# Reading a nanobody interface on a Stentor ubiquitin-like protein

The surface this nanobody covers is a helical face and neighbouring strand of a UBL3-like ubiquitin domain-containing protein from Stentor coeruleus. It mixes exposed charges with aromatic and aliphatic side chains.

Target: MISLNFIFPNTDQRIVKKYKSTDKIYQIKESLLSNLPSNINKNTIDYMRFFSMGKELSDSKTLSAYPLPDPSHPMPIHVHLLYLQTARVTPMCCDLCYIL

Starting nanobody: QVQLVESGGGLVQAGGSLRLSCAVSGRTDLIKNVGWFRQAPGKEREFVATISWNRGSTLYADSVKGRFTISRDTAKNMVFLQMNSLKIEDTALYYCAVLLLGVGRYPDRPSDYQYWGQGTQVTVSS

The predicted pose of the binder on its target:
């Protein structure tokens, strides 16, 4: 089991969870979507990128593909969120205005 | 975790029609897109069509535009592929797949889909 420390921009909340070295990165992302910081709504997220030690983690790779920098501490994972672009100005209003 | 079960495949003559169904279960709250892909023997898996779960927006491969229609019923967690004017070249194993919200990015790329069904065979004869 490997402990991951998920680091989100603009929040003090820390999410630390354990994963198997055989878990794929997309499985870890799926798990994190159920445990996001309280200020983040999963339904606004288009996709997320995981970075460790300046490298982006690939969804199809297992956690074991990436070196653990310090086994005595949770591996830091920087989470970069890209948000859904549903509308340009007032996202939900534009869909309603167009349909009416 | 998302599970997918395809059905509706079979043998059909060229020019005929067939309707595929995909039953989706599990964490359906995490679905961004449901797509259909196909694989003929000796070929790589190719994109056919995809539908966004929440908006119902569709995208089709050029080879099937005007002949195939993807639709979904979110109340029943079902996705359908209506295939009309079938050609011998449409013969393949057809898969439905789920692209997860927050994970996958490009809905026409098989590598962006995380969960796959077992496939249903479509055979078009002359």
């Amino acid at each position: 089991m490997i402990s991951l420390n998920f680091i989100f921009p603009n929040t003090d909340q820390r999410i630390v969870k354990k994963y198997k070295s055989t878990d794929k990165i997309y499985q870890i992302k799926e798990s994190l979507l159920s445990n996001l910081p309280s200020n983040i709504n999963k339904n606004t997220i288009d996709y997320m990128r995981f970075f460790s030690m300046g490298k982006e983690l690939s969804d199809s790779k297992t956690l074991s593909a990436y070196p653990l920098p310090d086994p005595s501490h949770p591996m830091p994972i920087h989470v970069h969120l890209l948000y859904l672009q549903t509308a340009r100005v007032t996202p939900m209003c534009c869909d309603l205005c167009y349909i009416l | 975790q998302v599970q997918l079960v395809e059905s509706g495949g079979g043998l059909v003559q060229a020019g005929g029609s067939l309707r595929l169904s995909c039953a989706v279960s599990g964490r359906t709250d995490l679905i961004k897109n449901v797509g259909w892909f196909r694989q003929a023997p000796g070929k790589e898996r190719e994109f056919v069509a995809t539908i966004s779960w929440n908006r119902g927006s569709t995208l089709y491969a050029d080879s099937v535009k005007g002949r195939f229609t993807i639709s979904r019923d979110t109340a029943k967690n079902m996705v359908f592929l209506q295939m009309n004017s079938l050609k011998i070249e449409d013969t393949a194993l057809y898969y439905c797949a789920v692209l997860l919200l927050g994970v996958g990015r490009y809905p026409d790329r098989p590598s962006d889909y995380q969960y796959w069904g077992q496939g249903t065979q479509v055979t078009v004869s002359s």

Numbering runs sequentially along each chain, with no antibody scheme. All structures and binding outcomes here are computational predictions, and none has been measured.

Initially, the binder's CDR1 lies against target L33, S34 and K42, while CDR3 spans the Y26/E30 helix and the D46–M48 strand. Every swap is in the binder, and each mutant is compared with the baseline, the best design so far.

## R55→Y and V103→N

This mutant underperforms in silico. In the baseline, binder R55 only grazes target D95, while V103 rests against target Y26 and K29. A polar asparagine may suit that hydrophobic contact poorly, but the mutant has no reliable pose to check.

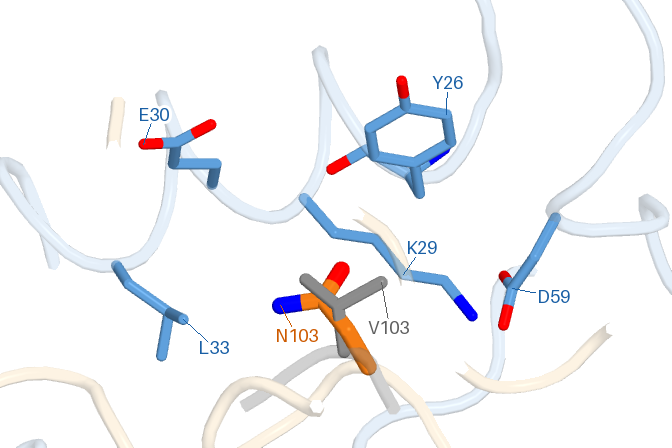
V103→N near target Y26 and K29, with the old side chain gray, the new one orange and target residues blue. The close-ups each come from a single predicted structure, whose polar contacts are dashed; the discussion ignores those that don't recur across predictions.

## L30→K and G102→S

Computed binding goes down sharply. Binder L30 sits against target E30, L33 and K42, and G102 forms backbone hydrogen bonds with target D46 and M48. The new placement is uncertain, though a lysine beside target K42 could bring charge repulsion.

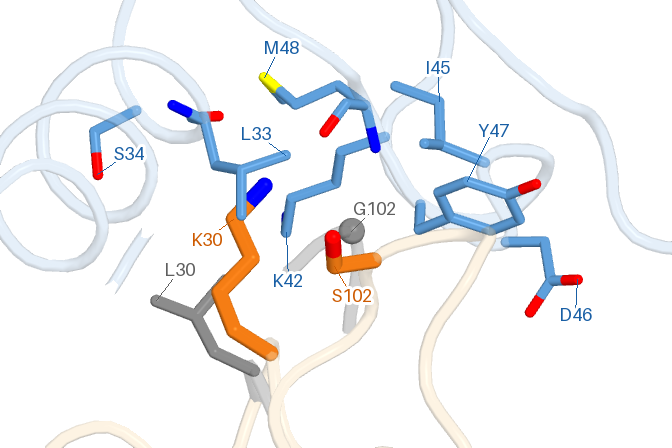
L30→K and G102→S laid onto the earlier pose, near target L33, K42, D46 and M48.

## G102→Y and Y115→R

These swaps are expected to hurt, and the complex cannot be modelled with confidence. Tyrosine may be too bulky where binder G102 hugs the target strand. Arginine also removes the ring of binder Y115, which contacts target Y26 and E30 and hydrogen-bonds to the latter.

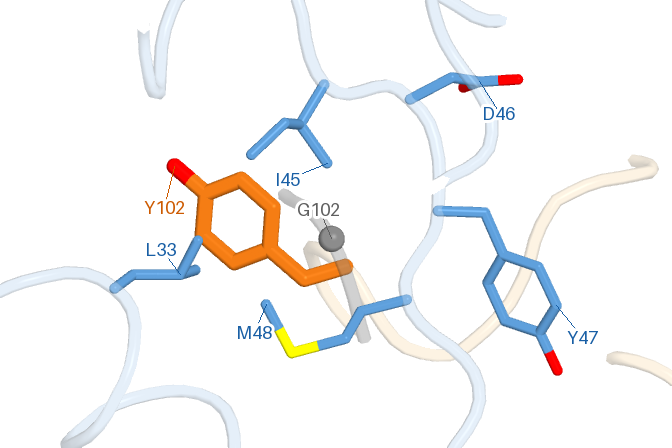
G102→Y beside target I45, D46, Y47 and M48.

## Q114→P and Y115→R

Again the mutant underperforms in silico, with no dependable pose. Both original residues lean on target Y26, and proline also restricts the backbone. Y115→R is common to two setbacks, which is suggestive, but neither isolates it.

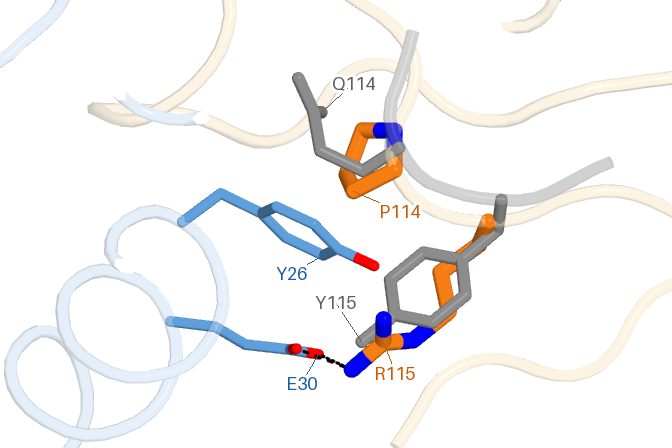
Q114→P and Y115→R beside target Y26 and E30.

## R27→S and K32→R

Computed binding stays about level. Binder position 27 gives up its hydrogen bond to target S34. R32 keeps the salt bridge to target D46 and adds hydrogen bonds to the I45 and D46 backbone. As the pose shifts, binder R105 also pairs with that aspartate. These additions bring no net benefit, so the starting design remains the baseline.

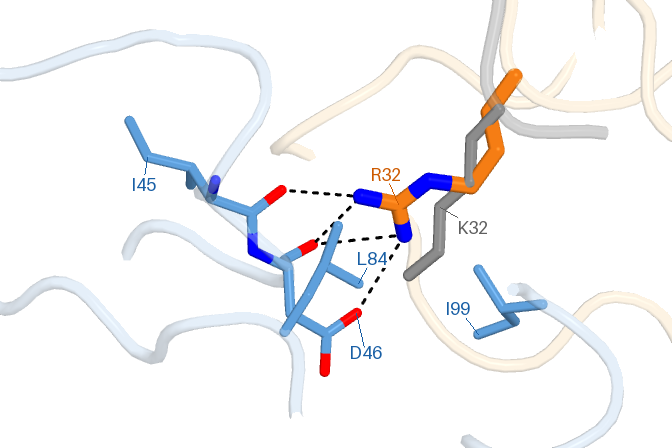
K32→R near target I45 and D46.

## V103→I and G104→R

The pair is expected to hurt. Binder V103 already fits against target Y26 and K29, and G104 just brushes target D46 and Y47. Enlarging both may crowd the loop, although the pose is too uncertain to show it.

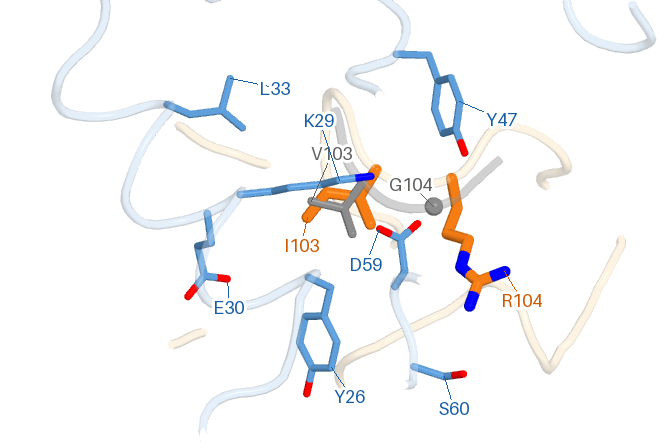
V103→I and G104→R near target Y26, K29 and Y47.

## L99→R and G102→A

This mutant outperforms in silico and becomes the baseline. In a shifted pose, binder A102 keeps the backbone hydrogen bond to target M48, loses the one to D46, and nestles against I45 and M48. Position 99 has no consistent target contact before or after. A methyl group plausibly suits this spot better than serine's hydroxyl or tyrosine's ring, but each came with a second swap.

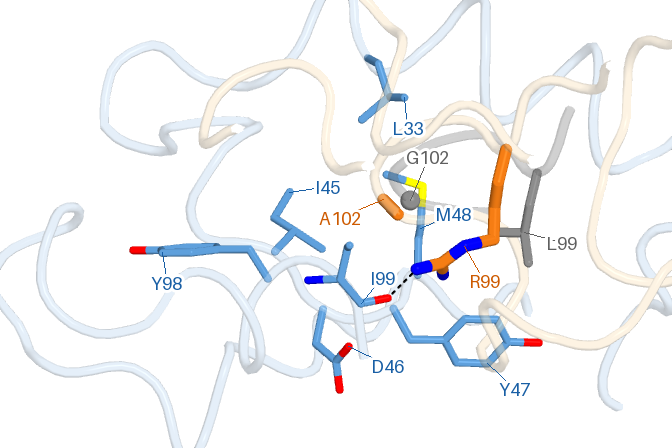
L99→R and G102→A, with target I45, M48 and I99 among the residues drawn.

## S111→D

Computed binding is essentially unchanged, and the swap is dropped. Neither serine nor aspartate engages the target steadily here, so the added charge has no obvious partner.

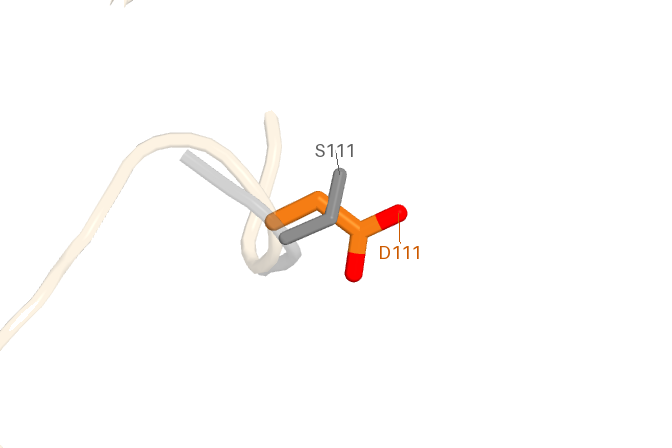
S111→D, with no target residue close enough to draw.

## S52→N and R55→Y

Computed binding goes up, and both swaps are kept. The pose shifts, and binder Y55 lies against target I99, where arginine only skimmed C93 and D95. Binder N52 lightly touches target I99 and L100, which serine did not engage. An aromatic ring seems well matched to this hydrophobic tail. R55→Y also appeared in the first mutant, so that setback may reflect V103→N or the different background.

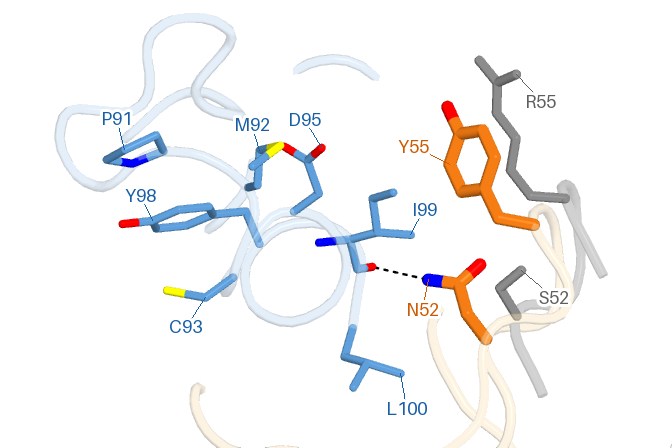
S52→N and R55→Y near target D95, I99 and L100.

## R105→I and P107→K

This mutant underperforms badly in silico, leaving no trustworthy pose. Binder R105 lies along target Y47 and hydrogen-bonds to it, a bond isoleucine's side chain cannot make. Replacing P107 removes a rigid ring that rests on target L100. Either loss could matter.

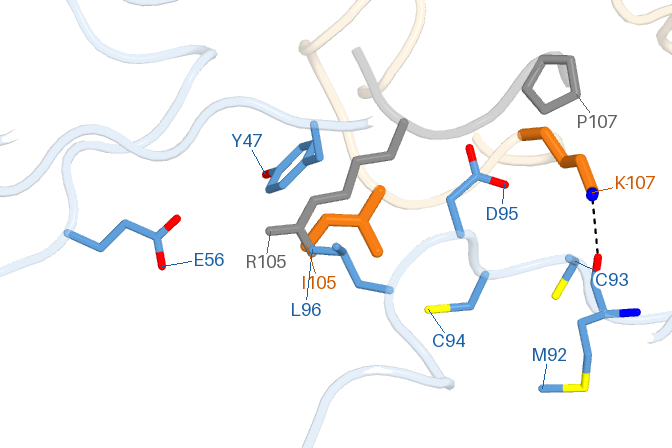
R105→I and P107→K near target Y47 and M92–L96.

## Q114→L

On its own, this swap is expected to hurt a great deal. Binder Q114 sits against target Y26, and with leucine the binder cannot be placed reliably. The polar amide may matter, but the known contact does not explain so large a drop.

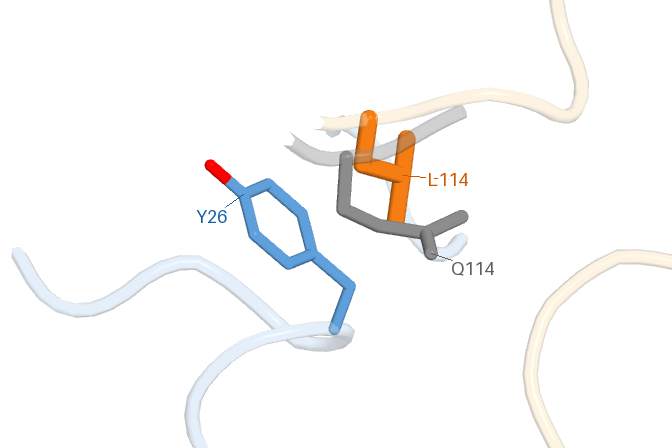
Q114→L beside target Y26.

## R27→N

The mutant outperforms in silico and takes over as the baseline. Binder position 27 loses its hydrogen bond to target S34, and the salt bridge between binder K32 and target D46 disappears too. These losses do not explain the gain, though they suggest that both bonds are dispensable.

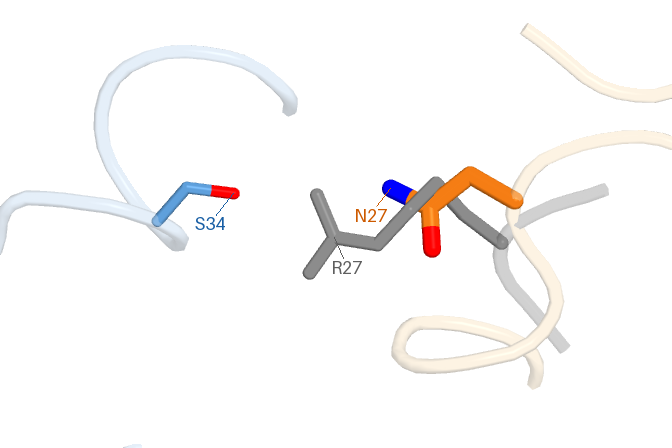
R27→N near target S34.

## L30→H and D112→S

Computed binding goes up, so both swaps carry forward. Binder H30 retains leucine's contacts with target L33 and K42, gives up E30, and adds hydrogen bonds to S34 and K42. Binder D29 gains a backbone hydrogen bond to target K42, while A102 loses touch with target L33. Histidine's ability to both pack and hydrogen-bond is the likely benefit. Position 112 stays out of steady contact, but an indirect contribution is possible.

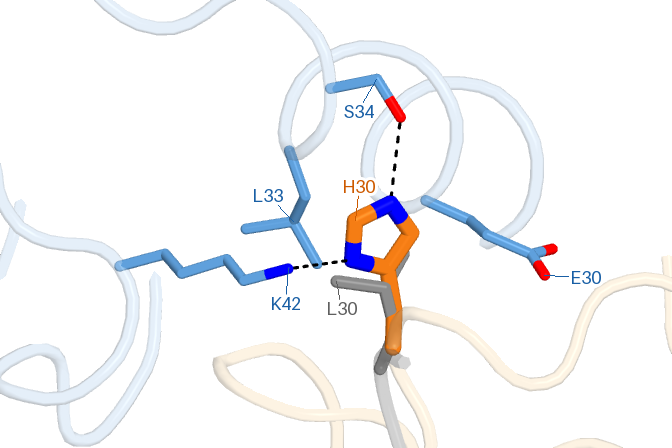
L30→H among target E30, L33, S34 and K42.

## N33→G and N52→D

The prediction hardly moves, and the baseline stands. Binder N33 had only grazed target L100, but N52 by now sits against target I99 and hydrogen-bonds to its backbone. Neither replacement holds a contact, and binder L59 and R99 also release target L100. Apparently these tail contacts can be lost at little net cost.

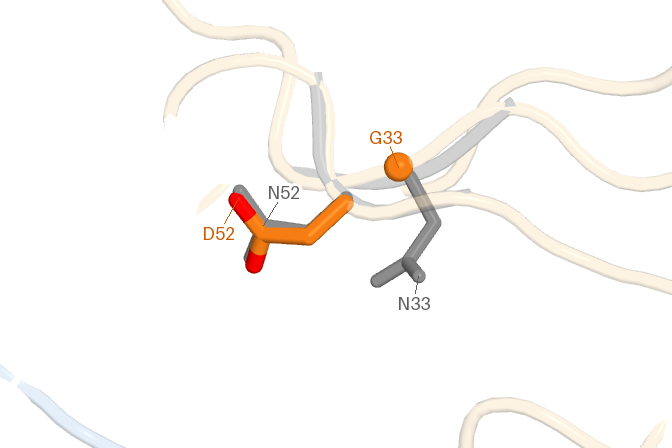
N33→G and N52→D, with the old binder laid onto the new pose and no target residue near enough to draw.

## N52→F

Computed binding goes down steeply. Binder F52 no longer holds target I99, and binder L59, R99 and P107 all let go of target L100. New contacts, from binder K32 to target D95 and A102 to target M48, do not compensate. Since the aspartate mutant shed several of the same contacts harmlessly, phenylalanine's bulk may be the extra problem.

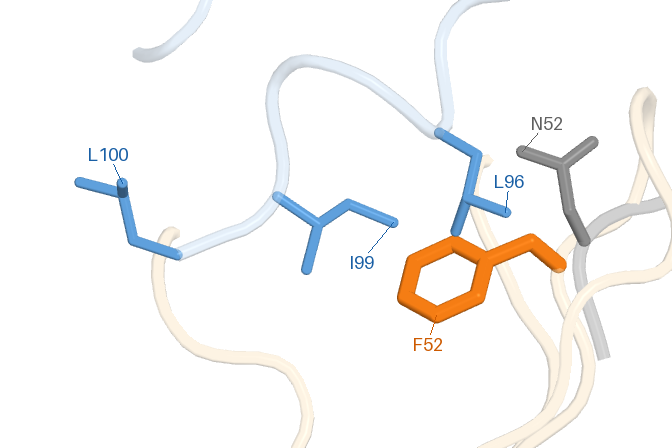
N52→F near target L96, I99 and L100.

## H30→N and R105→W

Together these are expected to hurt severely, and no convincing pose emerges. Asparagine offers less surface than binder H30 to target L33 and K42. Tryptophan cannot replace the salt bridge that binder R105 now makes with target D46 while lying against Y47. The blame cannot be divided between them.

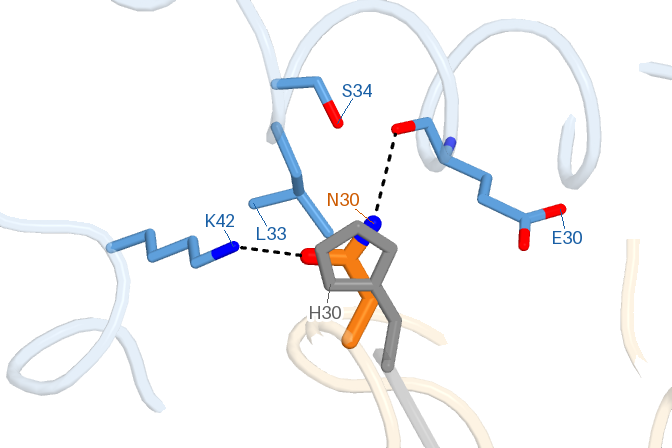
H30→N near target L33, S34 and K42.

## H30→R and L101→M

This mutant underperforms by a wide margin in silico. Binder H30 and L101 both contact target L33 and K42, and where their replacements sit is unresolved. As with lysine earlier, a positive charge at position 30 may be repelled by target K42, although the flexible methionine could contribute.

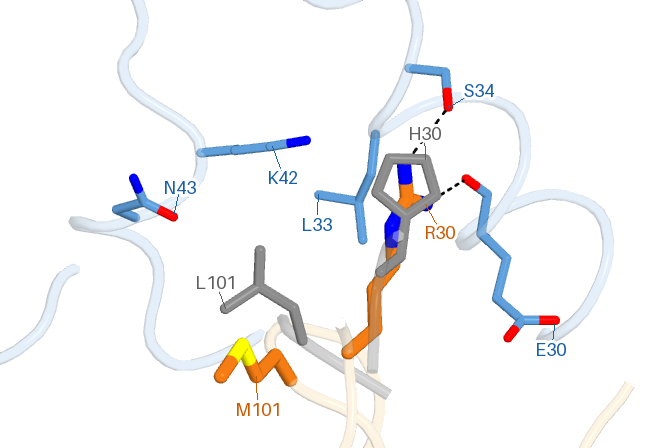
H30→R and L101→M near target L33, S34 and K42.

## L101→F

This single swap outperforms in silico and is kept. Binder position 101 trades contact with target L33 and K42 for contact with K42 and N43. The broad ring probably covers the lysine's aliphatic stem and the neighbouring asparagine better than leucine can.

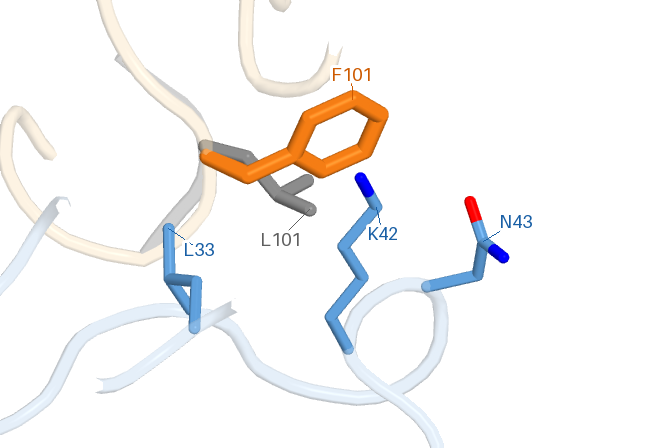
L101→F beside target L33, K42 and N43.

## What this target wants from a binder

The L101→F mutant is the best design overall, with a confidently modelled interface and far better predicted binding than the start. It carries R27→N, L30→H, S52→N, R55→Y, L99→R, L101→F, G102→A and D112→S.

Final nanobody: QVQLVESGGGLVQAGGSLRLSCAVSGNTDHIKNVGWFRQAPGKEREFVATINWNYGSTLYADSVKGRFTISRDTAKNMVFLQMNSLKIEDTALYYCAVRLFAVGRYPDRPSSYQYWGQGTQVTVSS

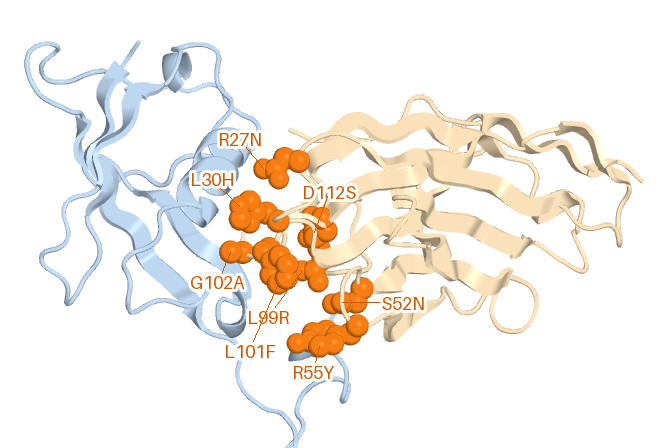
The final complex, with the target pale blue, the binder pale orange and side chains that differ from the start as orange spheres.

Around target L33, S34, K42 and N43, the predictions favor rings: a hydrogen-bonding histidine at binder position 30 and phenylalanine at 101. Along the target's I45–M48 stretch, they favor a small alanine at binder 102, backbone-bonded to M48, and arginine at 105 to engage D46 and Y47. On the target's Y26/K29/E30 face, they favor keeping binder V103, Q114 and Y115, with Q114 the only one tested alone.

The target's I99/L100 tail meets binder K32, N52, L59, R99 and P107, and a compact polar residue looks preferable at 52. Binder Y55 has no listed contact in the final model, so its lasting role is unclear.

The clearest swaps to avoid are N52→F and Q114→L. Paired swaps also argue, less firmly, against positive charge at binder 30, bulk at 102–104 and losing arginine at 105. Extra hydrogen bonds alone do not guarantee better predicted binding.